Target, a PTS EIIA type-2 domain-containing protein from the Sinorhizobium/Ensifer group: MQIDDFHWQRELIIKTPCLDRRSALHTIAEDLSERSGIEVRDLFEALEVREALGSTGFGGGFALPHALVPALRSPVKVLMTLRNGIDFSSPDDRPVDILLAVLWPRGEHQGFLPALAKLCRPFRSVRVLDGLRGAQSRTEAMMVLQMFTSPEGLPSLNRKVVGEKAI

Starting design, a minibinder of 66 residues: MTAKEIIEKIKEGLEKYGDEWPQKYGGLFVNFVIDLEDIIKYSKNPEYRKQAEELLEELHRINESQ

Backbone model:
Amino acid sequence: MQIDDFHWQRELIIKTPCLDRRSALHTIAEDLSERSGIEVRDLFEALEVREALGSTGFGGGFALPHALVPALRSPVKVLMTLRNGIDFSSPDDRPVDILLAVLWPRGEHQGFLPALAKLCRPFRSVRVLDGLRGAQSRTEAMMVLQMFTSPEGLPSLNRKVVGEKAI
Amino acid sequence: MTAKEIIEKIKEGLEKYGDEWPQKYGGLFVNFVIDLEDIIKYSKNPEYRKQAEELLEELHRINESQ
């Protein structure tokens, strides 16, 4: 099971006025319901149950809500930016204002972690996150993402390199 | 963080959380998977690359046991 191209035009919600974690997850569930055909309540519950086990906050104001969904036949995702940061219990205690939500078919665990890692790599870049924070529309956000998320997986020039000084 | 510090933190996470790690600290877990991939690809220290490969295999095993 794969997530192929990232079709950002239909997978973007920009500057959402969510008040807290629950409302953010519910907005995500509404969007993913429209594109999966699965009831909002079921997707929202899956996201909430998963998040209750432990925060999916990444650090830097970014979070990766995710869940395995039994009725889902193929992965769905959405990138959401918020007007204001919300408490997501992130490991760095920073409010979250950018969320990449991913739902995956239950029973297809193989491939899930590699897919999450691949999808999340651009969002380790401060320049990508700051560009998205400045975007006021889907069009502006898509332009930021196109710069950094080529279908051929172009390296991010702003990504910090792990290692001793000069990997 | 340096490659050494990242490797040490991942080893500590494995000791502390075991098979519960991806559920309890899912964002951190994915972030460390990415760190290990980068150590394997970019670190000039062969010992760190070897340790990162072994750790990455273990994190994948834990995730697949969910």

The site has a hydrophobic patch, formed by target F58, L64, L113, L116, A117 and C120, bordered by the positively charged R121 and R124. Binder helix 2 lays F29, V30, V33 and I34 across the patch, while its D35, E37 and D38 form salt bridges with the arginines. The preceding loop meets target R50 and L53, and helix 3 reaches target L113 and P114.

All structures are computed, as is every verdict on whether a change helps, harms or preserves binding; nothing is measured.

## V30I

Changing binder V30 to isoleucine leaves predicted binding about the same. The helix 2 valine rests against target F58, L64 and L116, and isoleucine keeps F58 and L116 but loses L64. The patch seems to accept either branched hydrophobic side chain. The starting design remains the current lead.

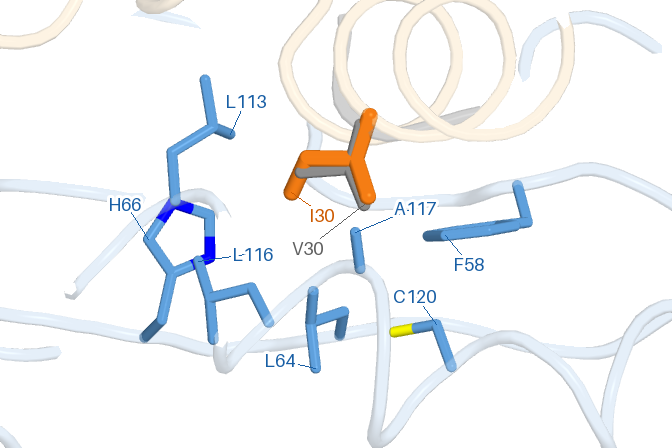
V30I, with the old side chain in gray, the new one in orange and target residues including F58, L64 and L116 in blue. These views use one predicted model apiece and draw its polar contacts as dashes; only those that persist from model to model count as bonds in the text.

## I34D

I34D, in helix 2, gives a poorer predicted binder and is dropped. Isoleucine lies against target A117, C120, R121 and R124. Aspartate forms salt bridges with the arginines instead, while binder E37 loses its bridge to target R121 and binder P22 its hydrogen bond to target R50. The new charge pairs apparently cannot make up for the lost nonpolar packing and displaced contacts.

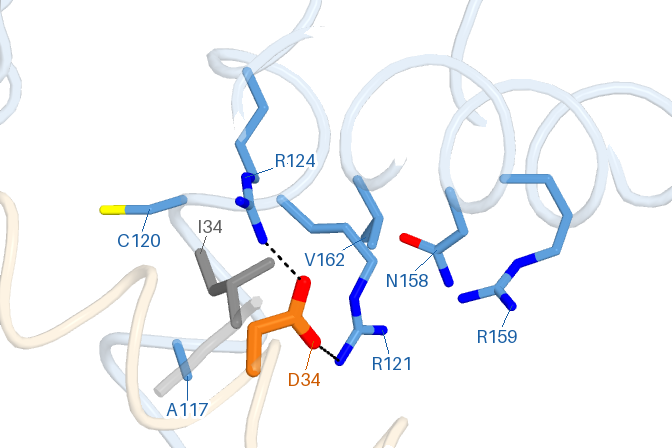
I34D beside target A117, C120, R121 and R124.

## V30A

The V30A variant is a poorer predicted binder than the current lead, so valine stays. Alanine only grazes target L64 and A117, giving up the packing against F58 and L116. The binder shifts, and backbone hydrogen bonds from its P22, Q23 and N31 disappear. Since isoleucine is tolerated, the likely problem is that a methyl group is too small to fill this space.

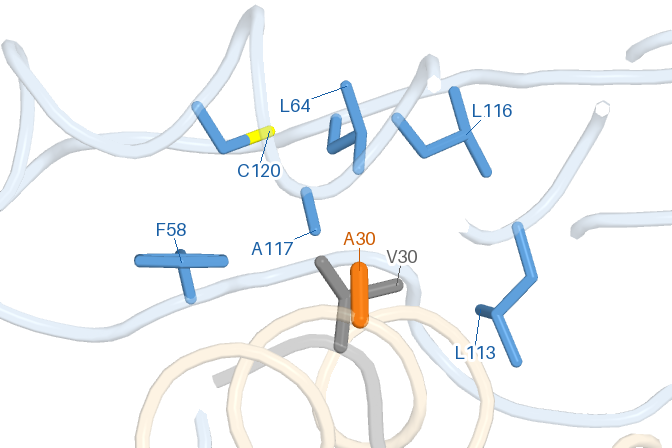
V30A among target F58, L64, L116 and A117.

## Y25R

With Y25R, in the loop before helix 2, the design is a better predicted binder and becomes the current lead. Tyrosine makes only glancing contact with target S55, whereas arginine lies against target P91, and the binder settles into a different position. The long, flexible side chain may suit this edge of the site, although its own contact cannot be separated from the overall shift.

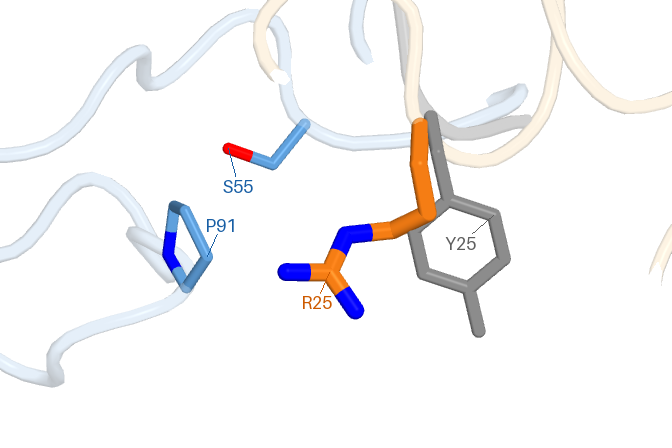
Y25R near target S55 and P91.

## N31D

N31D makes no appreciable difference to predicted binding and is not kept. The helix 2 asparagine touches target F58 and hydrogen-bonds to R124. Aspartate retains F58 and forms salt bridges with target R124 and K165, while binder K9 and K16 pick up target I167. The cost of stripping water from a charged group may offset these gains.

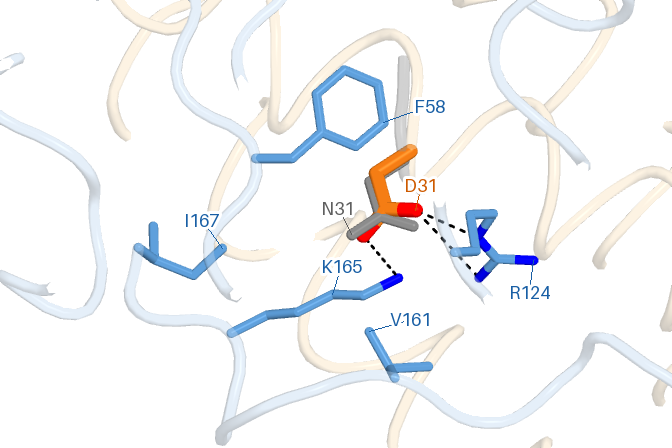
N31D with target F58, R124 and K165.

## N63F

N63F, in helix 3, yields a far better predicted binder and joins Y25R in the current lead. Asparagine contacts only target L113, but phenylalanine spreads across F112, L113 and L116. A large nonpolar ring probably covers this hydrophobic surface much more effectively than a small amide, extending the packing that helix 2 provides next to it.

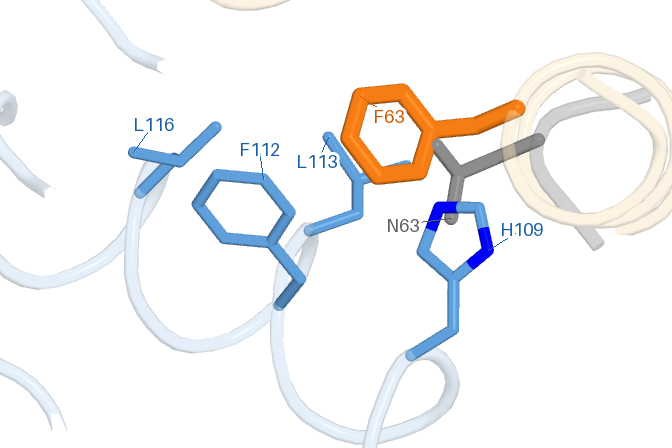
N63F beside target H109, F112, L113 and L116.

## E64R

The E64R variant is an equivalent predicted binder, and the current lead stands. Near the end of helix 3, glutamate and arginine alike only brush target H109 and Q110. With so little contact, the sign of the charge appears unimportant.

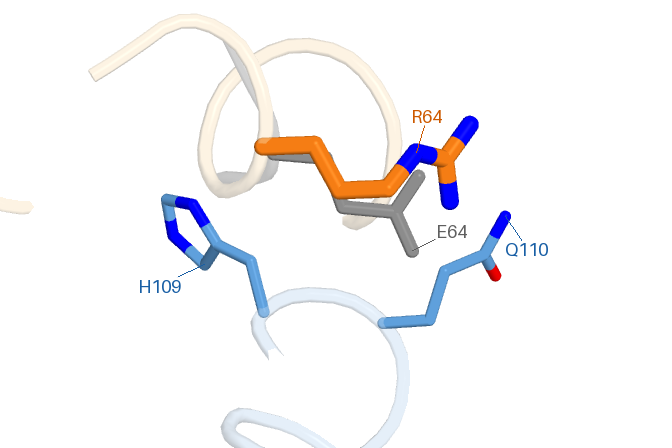
E64R near target H109 and Q110.

## P22R/Q23R/H60R

Together, P22R/Q23R/H60R produce a far poorer predicted binder and are discarded. In the binder loop, R22 keeps the backbone hydrogen bond to target R50 and gains a bond to target H66, but brings its positive charge close to that of R50. Binder R23 holds on to target L53 and G54 while losing its bond to R50. In helix 3, H60 sits against target L113 and P114, whereas R60 scarcely reaches L113. Charge repulsion, loss of proline's rigidity and reduced packing are all plausible causes, and this variant does not distinguish them.

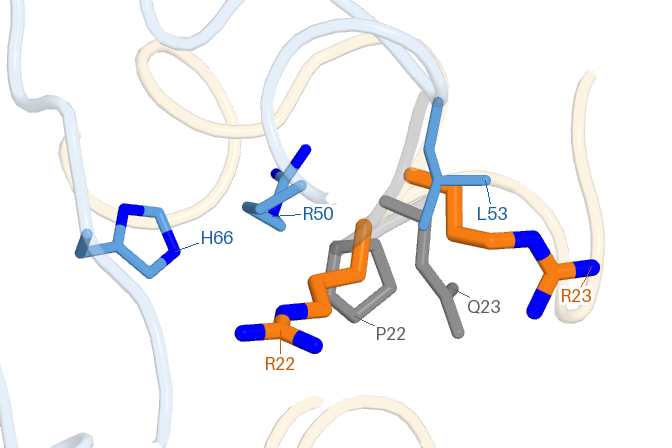
P22R and Q23R with target R50, L53 and H66.

## Y42F

Predicted binding holds steady with Y42F, which is not carried forward. In the current lead, this helix 2 tyrosine has no lasting contact with the target. Phenylalanine, which lacks the hydroxyl, leans on target R159, but that peripheral contact seems to add little.

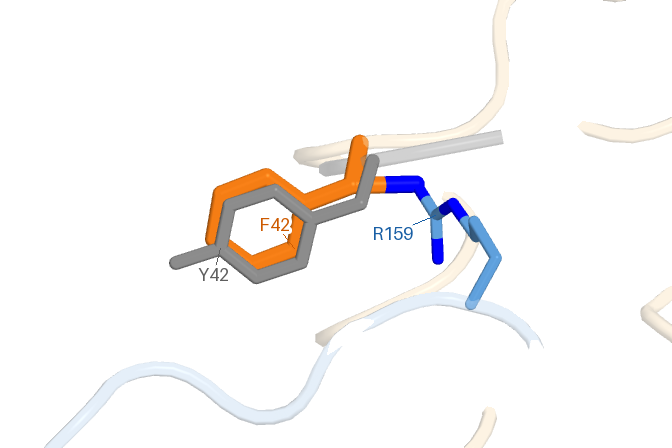
Y42F next to target R159.

## F63D

F63D makes the design a far poorer predicted binder, and phenylalanine is retained. Aspartate hydrogen-bonds to target H109 and still meets L113, but abandons F112 and L116. The backbone bond between binder G26 and target S55 also goes. Asparagine and aspartate both fare much worse than phenylalanine here, which suggests that covering the hydrophobic surface matters more than adding hydrogen bonds.

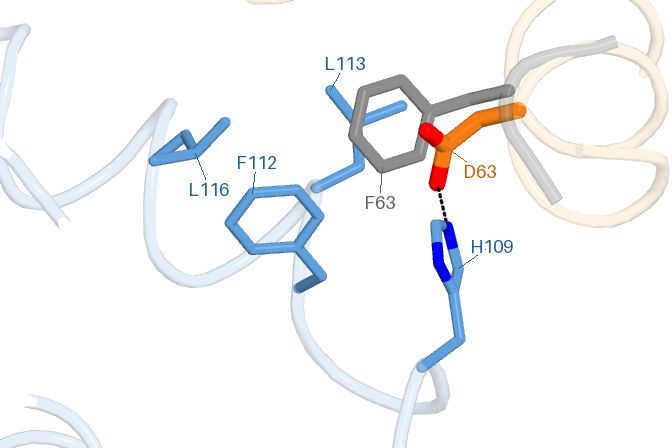
F63D with target H109, F112, L113 and L116.

## K41E

The K41E variant is a comparable predicted binder and is not adopted. Neither lysine nor glutamate engages the target consistently from this helix 2 position, which probably explains why reversing the charge is tolerated. Elsewhere, binder E64 gains contact with target Q110, to no evident benefit.

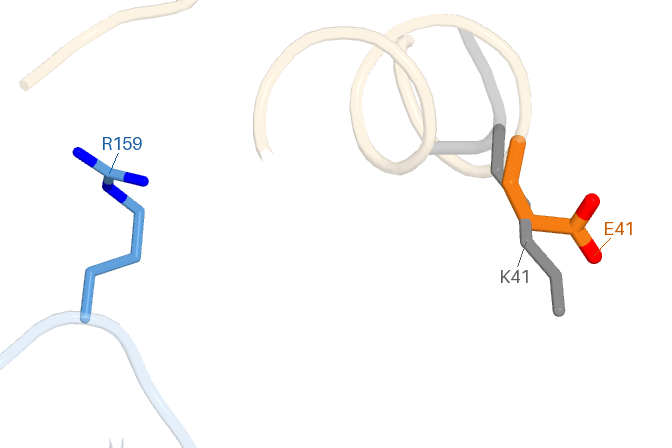
K41E shown with target R159.

## R25F

R25F leaves predicted binding essentially unchanged, so arginine stays. In the current lead, binder R25 only skims target S55 and S89, and phenylalanine skims S55. The backbone bond between binder Q23 and target G54 is lost. A positive charge thus seems unnecessary at position 25, and the contacts do not explain why phenylalanine matches arginine when tyrosine, in an earlier design, falls short.

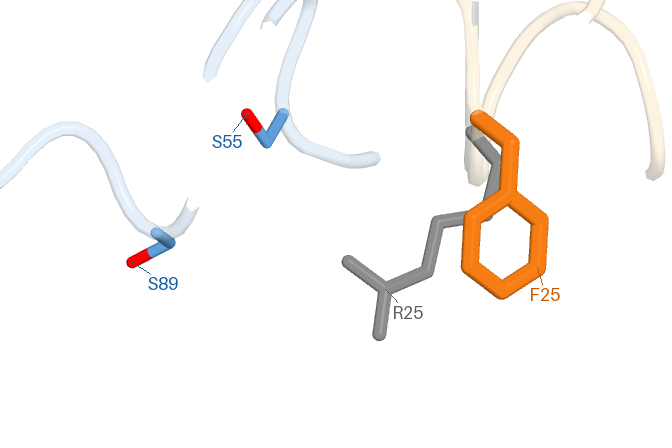
R25F near target S55 and S89.

## E37F

E37F results in a poorer predicted binder and is set aside. The helix 2 glutamate forms a salt bridge with target R121. Phenylalanine exchanges it for contact with target A117, and binder N31 loses its backbone bond to target R124. At this charged border of the patch, a polar partner for the arginine appears more useful than extra hydrophobic bulk.

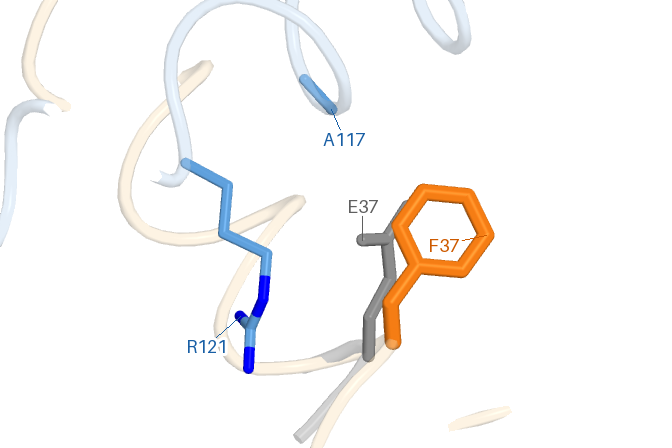
E37F beside target A117 and R121.

## K24N

With K24N in the loop, the variant is a poorer predicted binder, and lysine stays. Both side chains make only faint contact with target L53, G54 and S55, so the contacts offer no explanation. An effect on the loop's shape is possible.

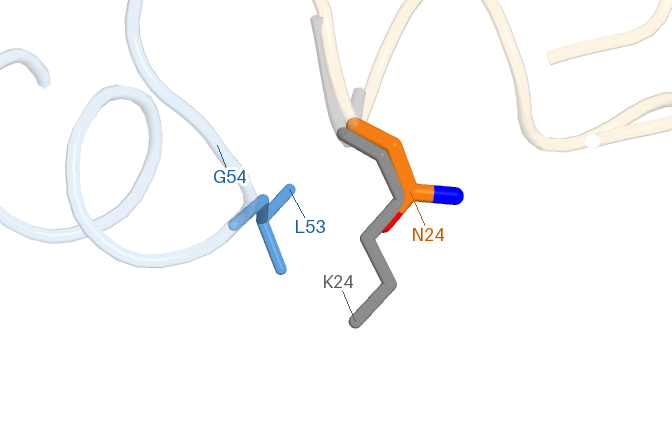
K24N near target L53 and G54.

## T2S/G26P/V30I

The combination T2S/G26P/V30I is a better predicted binder, and all three changes enter the current lead. Binder position 2 has no persistent target contact before or after. At the start of helix 2, G26 makes a backbone hydrogen bond with target S55, whereas proline rests against T56. I30 keeps the valine's contacts with target F58, L116 and C120 but not L64. Elsewhere, binder E64 gains target Q110, binder Q23 loses its bond to target G54, and binder N31 loses target F58 and its backbone bond to R124.

Proline may help by stiffening the start of the helix. V30I alone is neutral in the starting design, but no variant isolates G26P or T2S, so the credit belongs to the set.

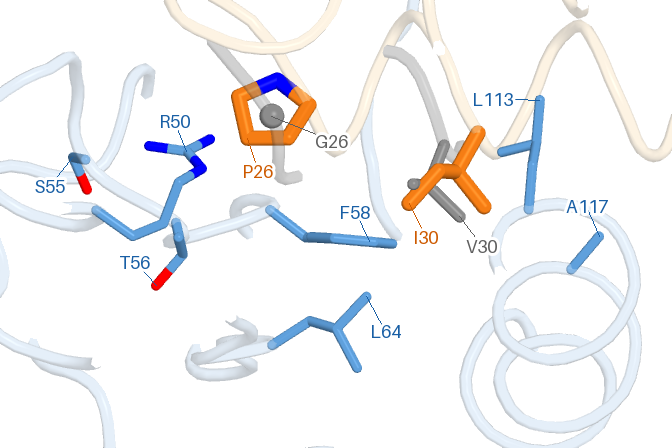
G26P and V30I with target S55, T56, F58 and L64.

## K16V

K16V gives a similar predicted binder, leaving the current lead in place. From helix 1, lysine touches target I167 and hydrogen-bonds to its backbone, while valine makes no stable contact. This link to the very end of the target chain appears dispensable.

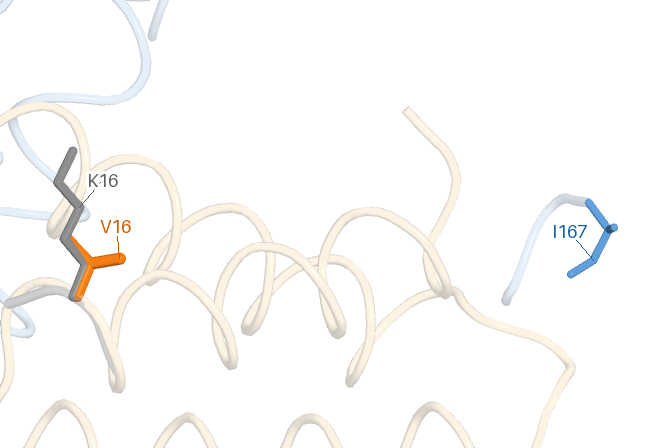
K16V shown with target I167.

## I30L/N31R/E64D

The I30L/N31R/E64D variant is a poorer predicted binder and is not kept. Leucine retains target F58 and L116, loses C120 and adds L113 and A117. Binder R31 lies against target F58, giving up the asparagine's hydrogen bond and packing with R124. The shorter D64 only brushes target Q110 and H109. Placing arginine near the positive target R124 may be unfavorable, or leucine may fit less well, but none of these changes is tested alone.

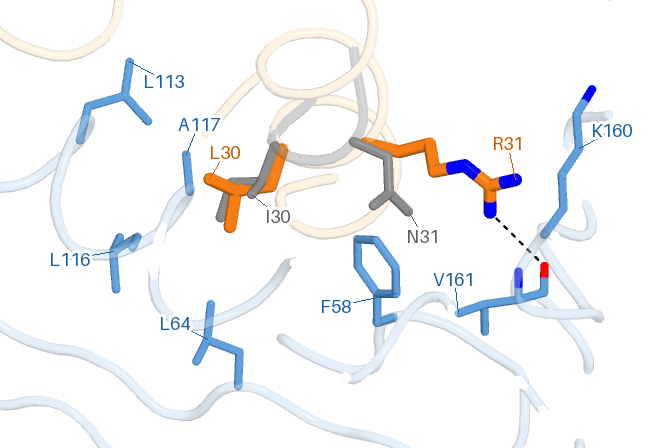
I30L and N31R among target F58, L113, L116 and A117.

## D38N

Predicted binding is about level after D38N, and aspartate stays. The helix 2 salt bridge to target R121 becomes a hydrogen bond. A neutral polar partner seems sufficient, perhaps because binder E37 still offers that arginine a negative charge.

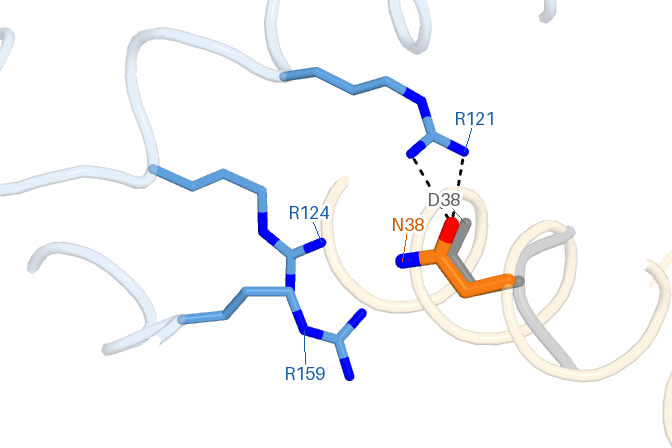
D38N with target R121, R124 and R159.

## E37Q

The E37Q variant is an equivalent predicted binder and does not replace the current lead. Glutamine hydrogen-bonds to target R121 in place of the salt bridge, and binder K24 gains a bond to the backbone of target L53. Set beside E37F, this suggests that position 37 needs a polar contact more than a charge.

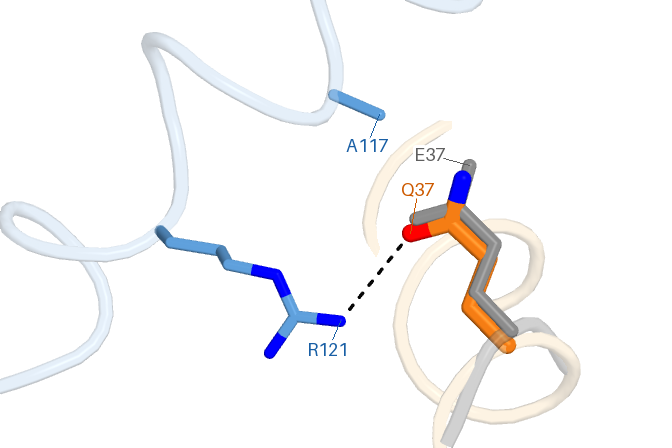
E37Q beside target A117 and R121.

## Final design

The best design overall carries T2S/Y25R/G26P/V30I/N63F. It is a far better predicted binder than the starting design, and its interface is modelled with confidence.

Final sequence: MSAKEIIEKIKEGLEKYGDEWPQKRPGLFINFVIDLEDIIKYSKNPEYRKQAEELLEELHRIFESQ

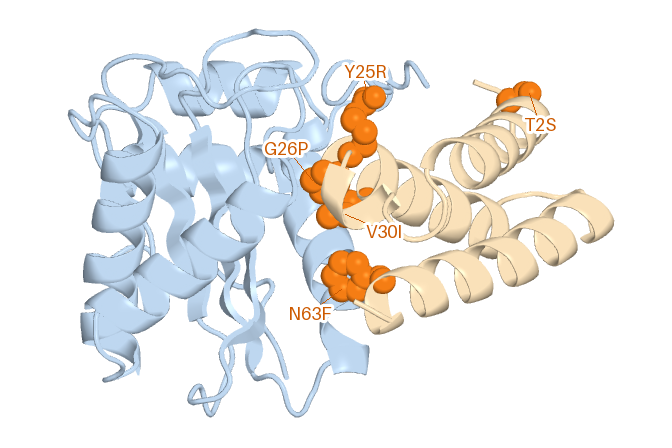
The whole final complex, with the target in pale blue, the binder in pale orange and side chains that differ from the start as orange spheres.

## What the target wants

The predictions chiefly favor hydrophobic cover for the target's patch. At binder position 63 they strongly prefer phenylalanine, against target F112, L113 and L116, to a small polar residue. Position 30 does well with valine or isoleucine against target F58 and L116, but not with alanine. Position 34 is better as isoleucine than as aspartate, even with target arginines within reach.

Around the patch, they favor polar partners for target R121 and R124, supplied by binder N31, D35, E37 and D38. An acid or its amide serves at 31, 37 or 38 when changed singly, whereas phenylalanine at 37 is disfavored.

Near the start of helix 2, the predictions favor lysine over asparagine at 24, arginine or phenylalanine at 25, and proline at 26 as part of T2S/G26P/V30I. The combinations P22R/Q23R/H60R and I30L/N31R/E64D, both of which add arginine near target arginines, are best avoided. The single changes tried at binder positions 16, 41, 42 and 64 have little effect on predicted binding.